User: Which surface of the target does this minibinder cover? The target is a DUF1492 domain-containing protein from Acetobacterium.

Target sequence: MQKQIRAEIEECVRERIRIKAFLDTVKMPKLRTVLQLTYIECLDVDEIAIRLDYCSRQIQRLQDQALDLLET

Starting binder: MLAGLSKSALLAILKTLLSILKSNPSSFRSIYKLNKILLYIHIIKRHLKKEKESEEVEEIIEVLDEIEAIIKRLKKDLKQ

Predicted complex (target, then binder):
Amino acid sequence: MQKQIRAEIEECVRERIRIKAFLDTVKMPKLRTVLQLTYIECLDVDEIAIRLDYCSRQIQRLQDQALDLLET
Amino acid sequence: MLAGLSKSALLAILKTLLSILKSNPSSFRSIYKLNKILLYIHIIKRHLKKEKESEEVEEIIEVLDEIEAIIKRLKKDLKQ
């Protein structure tokens, strides 16, 4: 029981680290921040818009721009 | 690795993932795994938007949309 819970926590930590490393390849700070808020902090577009003081349409445009810079 | 896949291979993989999500959604209970899948779905959609329309591209987008809908529902359930 306790070993399984620890393994699940370690897996979550590894997944977060991998996602963060991938997003960090985007060097433009504003675009990287939008990706981190979306995929690490799990904020929706409206929450990001409030956080950064932009309208939701601008957040969507920044998300698209940032996604275009990511290579798989 | 995704960039090295043919569209037919990608479609087959996505259909398999969709089938697994429909039959065993509880196996995807990590919010970070769900976010990783969403991230790749969004990247793939951006790349496909730049390509010429084709029946194969349309079918891939349809499968991606179905997967995304399931992932968003699973994320909503995890926020409880």
């Amino acid at each position: 029981m306790q070993k399984q819970i620890r393994a699940e926590i370690e897996e979550c930590v590894r997944e977060r680290i991998r996602i963060k490393a991938f997003l960090d390849t985007v060097k433009m700070p504003k675009l990287r921040t939008v990706l981190q808020l979306t995929y690490i902090e799990c904020l929706d577009v409206d929450e990001i818009a409030i956080r950064l003081d932009y309208c939701s349409r601008q957040i969507q445009r920044l998300q698209d721009q940032a996604l275009d810079l990511l290579e798989t | 690795m995704l960039a090295g896949l043919s569209k037919s291979a990608l479609l087959a993989i996505l259909k398999t993932l969709l089938s697994i999500l429909k039959s065993n959604p509880s196996s995807f209970r990590s919010i970070y795994k769900l976010n990783k899948i969403l991230l790749y779905i969004h990247i793939i959609k951006r790349h496909l938007k730049k390509e010429k329309e084709s029946e194969e591209v349309e079918e891939i987008i349809e499968v991606l949309d179905e997967i995304e809908a399931i992932i968003k529902r699973l994320k909503k359930d995890l926020k409880q």

Advisor: It covers a mostly helical face, where the target's Ile19, Phe22, Leu23, Tyr39 and Leu67 form a hydrophobic patch flanked by acidic Glu11, Glu15, Asp64 and Asp68. The binder lays its second helix across this face, with its N-terminus near the target's Thr72. All structures and binding changes here are computed predictions, not measurements.

User: What does Tyr32→Thr/Lys50→Ile do to the starting binder?

Advisor: It is predicted to destabilize the complex. In the template, the best design so far, Tyr32 rests against the target's Cys12, Arg16 and Ile19, and Lys50 pairs with its Asp68. Threonine has less reach and isoleucine no charge, so either could matter, but no reliable binding mode emerges.

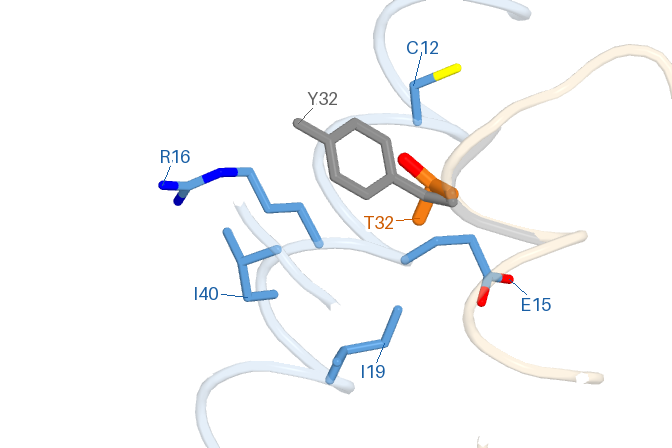
Tyr32→Thr overlaid on the template's pose near Cys12, Arg16 and Ile19, with the old side chain gray, the new orange and target residues blue. The close-ups each come from a single predicted structure, whose polar contacts are dashed; the text follows the consensus of the predictions, so the two can differ.

User: And Leu2→Arg/Leu39→Ile/Lys79→Arg?

Advisor: This design is predicted to be damaging, and its placement is uncertain. The template's Leu2 contacts the target's Thr72, Leu39 sits against its Phe22, Leu23 and Tyr39, and Lys79 only grazes its Cys42. Altered packing at either leucine may be responsible.

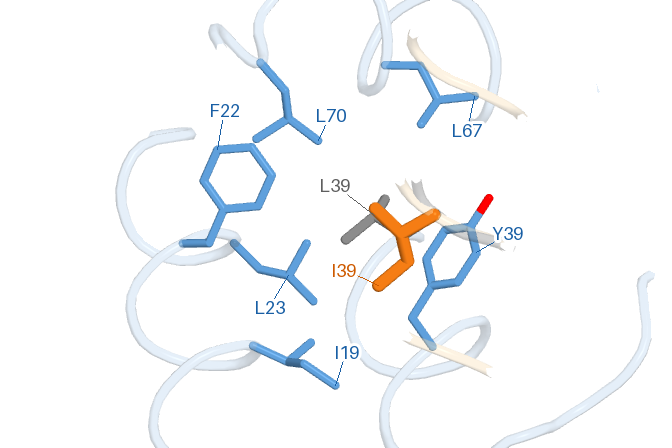
Leu39→Ile overlaid on the template's pose near the target's Phe22, Leu23 and Tyr39.

User: How does Ala3→Gly/Lys33→Glu/Arg46→Thr fare?

Advisor: It is predicted to destabilize the complex severely. Ala3 hardly reaches the target, but Lys33 forms a salt bridge with the target's Glu11, and Arg46 with its Asp64 and Asp68. With no dependable structure, I can only infer that losing these charges, and adding an acid near acids, hurts.

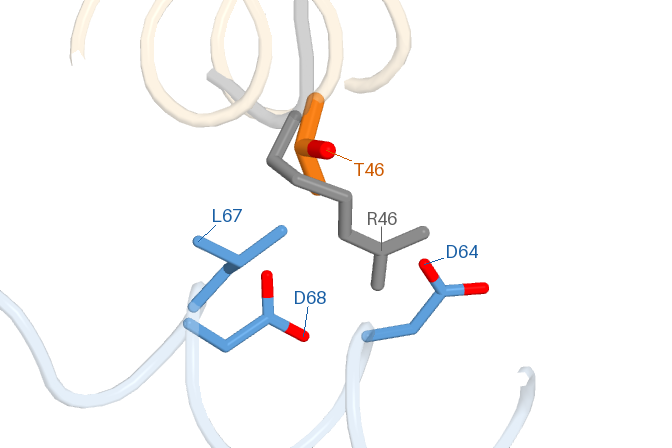
Arg46→Thr overlaid on the template's pose near the target's Asp64, Leu67 and Asp68.

User: What about Met1→Ser/Ser30→Asn?

Advisor: The pair is predicted to be highly advantageous and becomes the template. Both lie in loops. Ser1 brushes the target's Thr72, where methionine had no lasting contact, and the longer Asn30 settles against its Cys12, which serine only skimmed. These modest changes do not fully explain so large a gain.

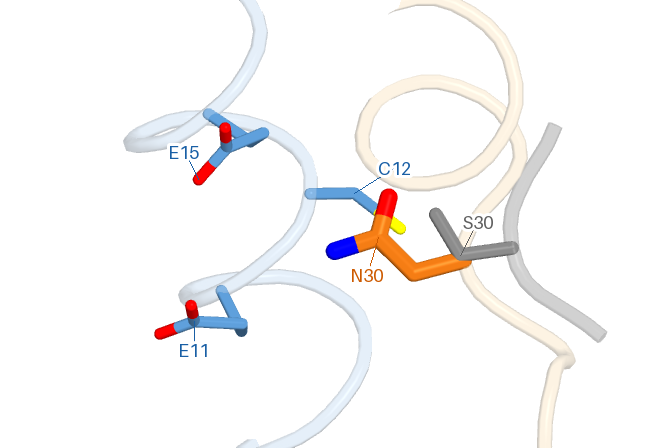
Ser30→Asn beside the target's Glu11, Cys12 and Glu15.

User: What happens with Ala3→Phe?

Advisor: The mutation is predicted to be damaging. Phe3 gains packing and a backbone hydrogen bond with the target's Thr72, but the binder's Tyr40 and Ile43 lose their contact with that residue. The ring may displace more useful interactions.

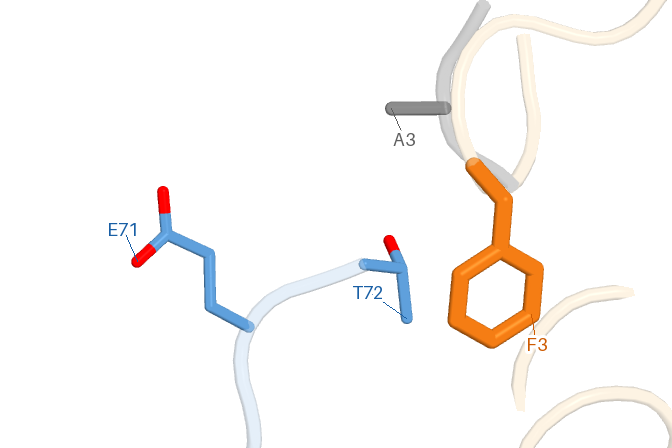
Ala3→Phe near the target's Glu71 and Thr72, with the old binder overlaid on the new pose.

User: And Leu39→Ile alone?

Advisor: It is predicted to destabilize the complex. Like leucine, isoleucine touches the target's Phe22 and Tyr39, but the binder's Tyr40 loses contact with Phe22. Branching closer to the backbone may disturb the fit in this hydrophobic patch.

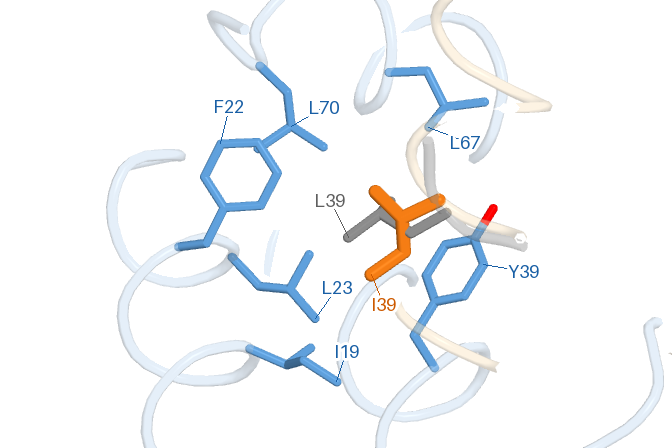
Leu39→Ile among the target's Phe22, Leu23 and Tyr39.

User: What does Leu39→Phe/Ile43→Gln do?

Advisor: This design is predicted to be very damaging and has no trustworthy pose. The template's Ile43 lies against the target's Phe22, Leu70 and Thr72, next to the patch Leu39 occupies. A larger ring could crowd that surface, while a polar amide may suit it poorly.

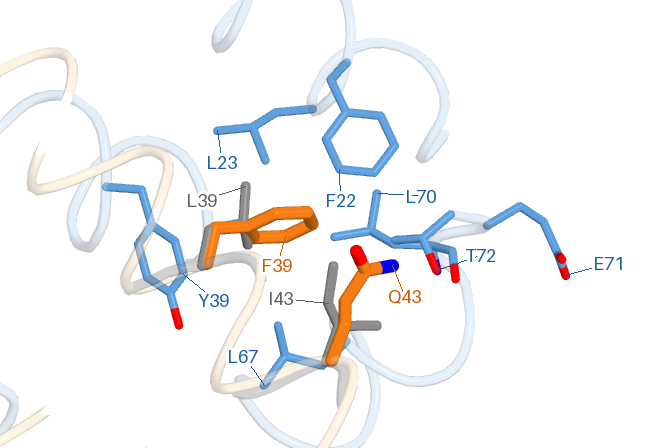
Leu39→Phe/Ile43→Gln overlaid on the template's pose near the target's Phe22, Tyr39 and Leu70.

User: How about Leu2→Thr/Asn30→Val/His42→Trp?

Advisor: These are predicted to destabilize the complex greatly, leaving its arrangement unresolved. The template's His42 hydrogen-bonds to the target's Tyr39 and leans on its Leu67, a spot tryptophan may overfill. Leu2's contact with the target's Thr72 and Asn30's with its Cys12 are also at stake.

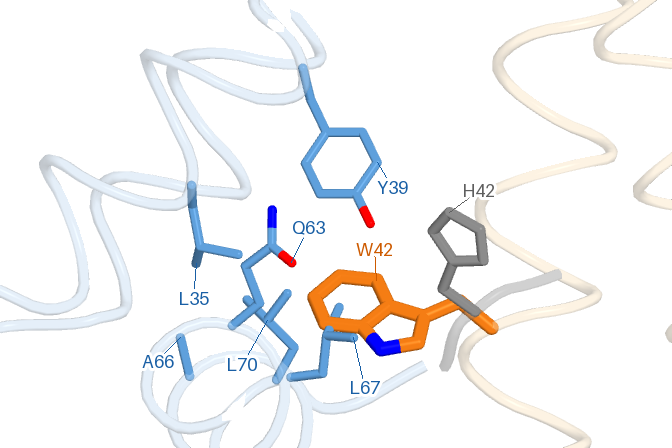
His42→Trp overlaid on the template's pose near the target's Tyr39 and Leu67.

User: And Ala3→Glu/Ile43→Lys/Arg46→Asn?

Advisor: The combination is predicted to be severely damaging, with no clear docking position. It adds charge at the peripheral position 3 and beside the target's hydrophobic Phe22 and Leu70, while removing the arginine that pairs with its aspartates. The individual effects cannot be separated.

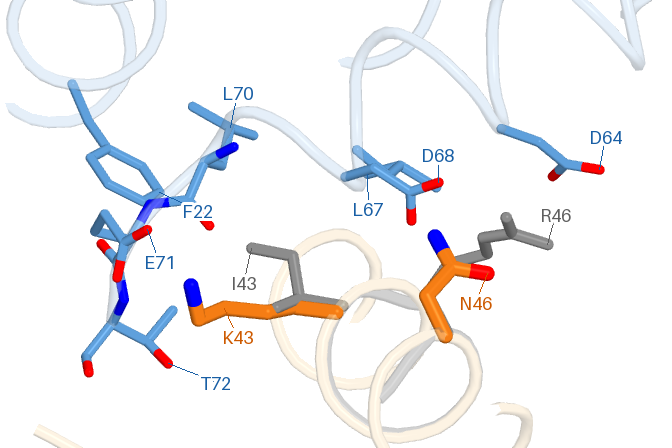
Ile43→Lys/Arg46→Asn overlaid on the template's pose near the target's Phe22, Asp64, Asp68 and Leu70.

User: What does Ile43→Val do?

Advisor: It is predicted to stabilize the complex and is carried forward. Valine keeps the target's Leu70 and Thr72 but gives up Phe22. Meanwhile the binder's Ala3 gains a backbone hydrogen bond with Thr72, Tyr32 reaches the target's Ile40, and Asn35 rests on its Tyr39. The smaller side chain may let the binder seat better.

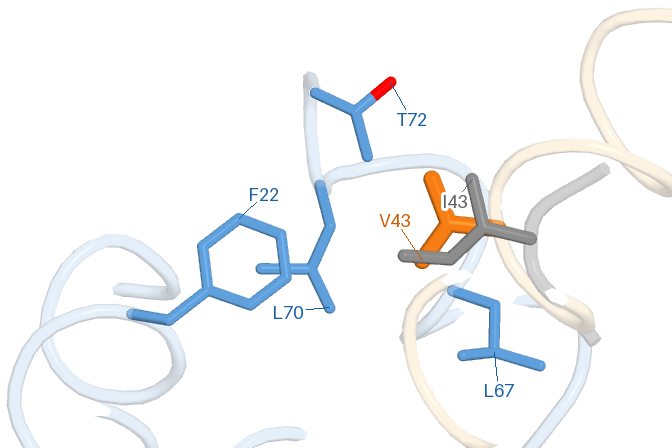
Ile43→Val near the target's Phe22, Leu70 and Thr72.

User: And Arg46→Ile?

Advisor: This mutation alone is predicted to be highly damaging, and no convincing pose remains. Arginine lies along the target's Leu67 and forms salt bridges with its Asp64 and Asp68. Isoleucine is hydrophobic but short and uncharged, suggesting that reach and positive charge matter here.

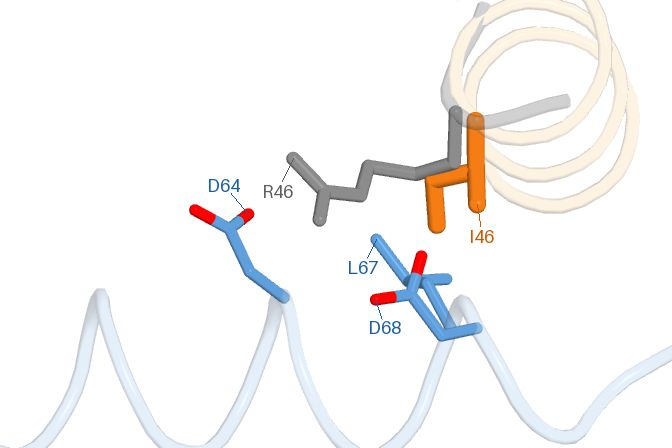
Arg46→Ile overlaid on the template's pose near the target's Asp64, Leu67 and Asp68.

User: How does Ala3→Leu/Lys36→Phe/Tyr40→Arg fare?

Advisor: It is predicted to be advantageous and becomes the template. Lys36 paired with the target's Glu15 but sat near its like-charged Arg18; Phe36 instead lies against Arg18, Ile19 and Phe22. Arg40 keeps Phe22 and hydrogen-bonds to the target's Thr72 backbone. Leu3 retains a hydrogen bond to Thr72, and the binder's His47 trades one with the target's Leu70 for contact with Thr72. Less repulsion and more packing plausibly help, though no mutation is isolated.

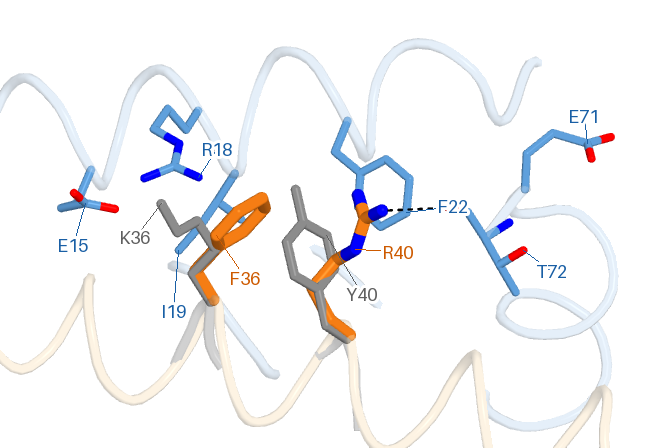
Lys36→Phe/Tyr40→Arg near the target's Glu15, Arg18, Ile19, Phe22 and Thr72.

User: What about Leu14→His/Leu38→Ala/Val57→Ile?

Advisor: Together they are predicted to destabilize the complex sharply. Positions 14 and 57, in the binder's first and third helices, stay clear of the target, and position 38 only grazes its Tyr39. Elsewhere, Arg29, Tyr32 and Lys33 gain contacts while Leu3, Asn30 and Asn35 lose some. That hardly explains the drop; the binder's own helix packing may suffer.

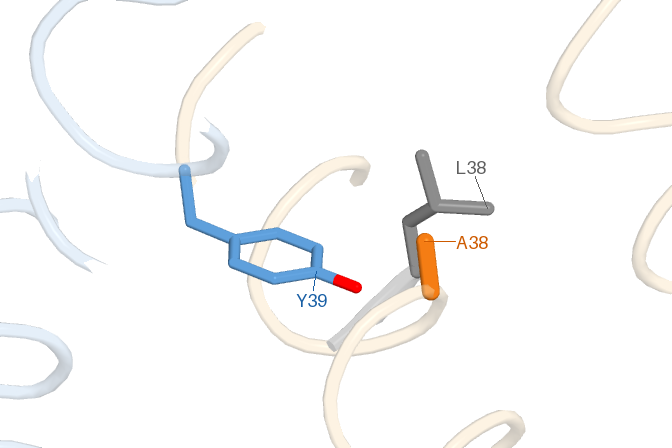
Leu38→Ala beside the target's Tyr39.

User: And Tyr32→Gln?

Advisor: It is predicted to be damaging. Glutamine keeps the target's Cys12 and Glu15 but loses Arg16, Ile19 and Ile40, and the binder's Asn35 stops packing against the target's Tyr39. The broad aromatic ring seems to cover this site better.

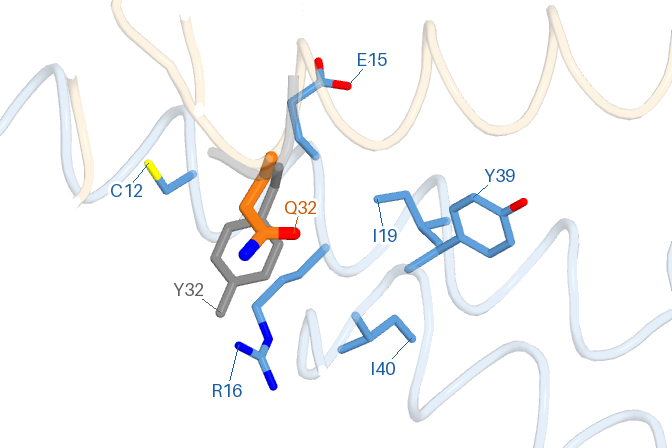
Tyr32→Gln near the target's Cys12, Glu15, Arg16, Ile19 and Ile40.

User: What does Gly4→Ser/Ile31→Val/Lys33→Ala do?

Advisor: This design is predicted to stabilize the complex and becomes the template. Ser4 and Val31 make no lasting target contact, and Ala33 stays against the target's Glu15 while losing the salt bridge to its Glu11. The binder's Arg29 now pairs with the target's Glu8, and Ser1 and Leu2 replace Leu3 in hydrogen-bonding to its Thr72, though Asn35 and Arg40 lose some packing. The benefit may be indirect.

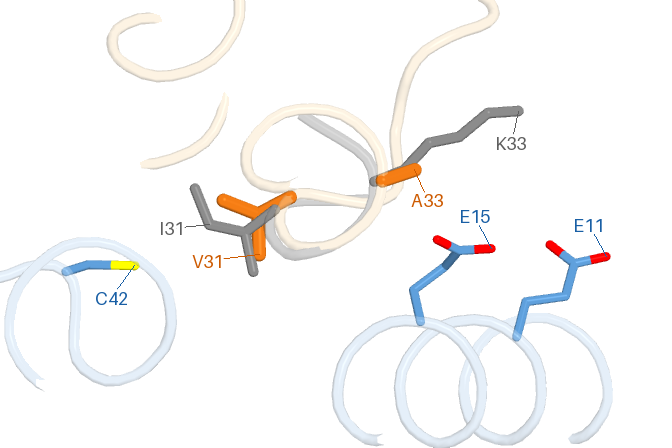
Lys33→Ala/Ile31→Val near the target's Glu11, Glu15 and Cys42.

User: And Leu3→Ile/Leu39→Lys/Arg40→Glu?

Advisor: These are predicted to be strongly damaging, with no reliable pose. Leu3 is peripheral, but Lys39 would bring charge into the target's hydrophobic patch. Glu40 could not donate a hydrogen bond to the target's Thr72 as arginine does. Either might contribute.

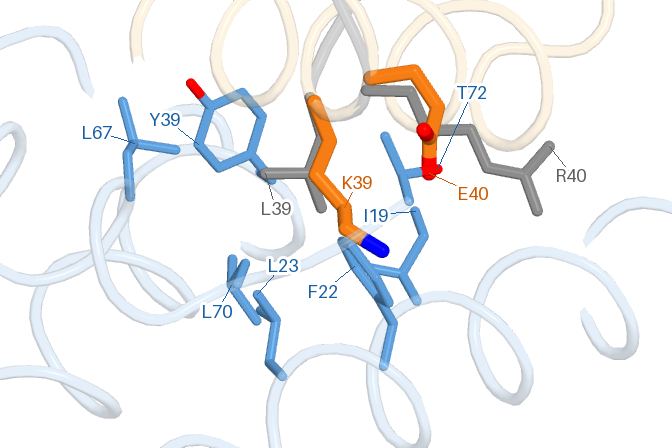
Leu39→Lys/Arg40→Glu overlaid on the template's pose near the target's Phe22, Leu23, Tyr39 and Thr72.

User: Which design is best overall?

Advisor: The one carrying Met1→Ser/Ala3→Leu/Gly4→Ser/Ser30→Asn/Ile31→Val/Lys33→Ala/Lys36→Phe/Tyr40→Arg/Ile43→Val. It is predicted to bind far better than the start, with a confidently modelled interface.

Final binder: SLLSLSKSALLAILKTLLSILKSNPSSFRNVYALNFILLRIHVIKRHLKKEKESEEVEEIIEVLDEIEAIIKRLKKDLKQ

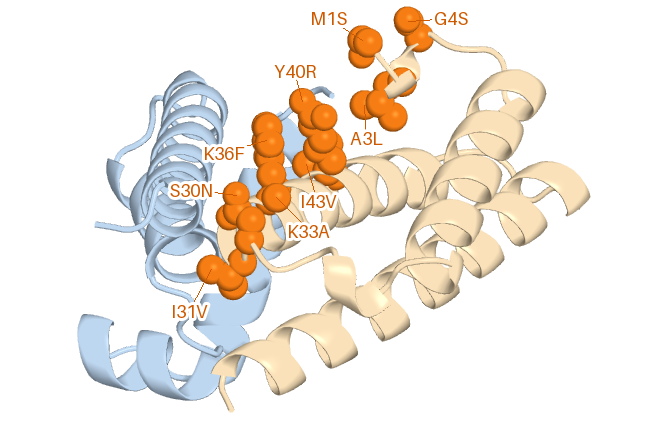
The final complex, with the target pale blue, the binder pale orange and side chains that differ from the start as orange spheres.

User: So what does this target want from a binder?

Advisor: The predictions favor a helix with well-fitted hydrophobic side chains in the middle and positive charges toward the acidic edges. Single mutations give the clearest evidence: aromatic Tyr32 over the target's Cys12, Arg16 and Ile19; Leu39 against its Phe22 and Tyr39; small Val43 by its Leu70; and Arg46 at its Asp64 and Asp68.

With less certainty, they favor Asn30 by the target's Cys12, Phe36 over its Ile19 and Phe22, His42 at its Tyr39, Lys50 at its Asp68, and hydrogen bonds to its Thr72 from Arg40 and the N-terminus.

They disfavor phenylalanine at binder position 3, isoleucine at 39 and shorter neutral replacements for Tyr32 or Arg46. Combined mutations also suggest avoiding polar or charged side chains at 39 and 43, and sparing the leucines that may hold the binder's helices together.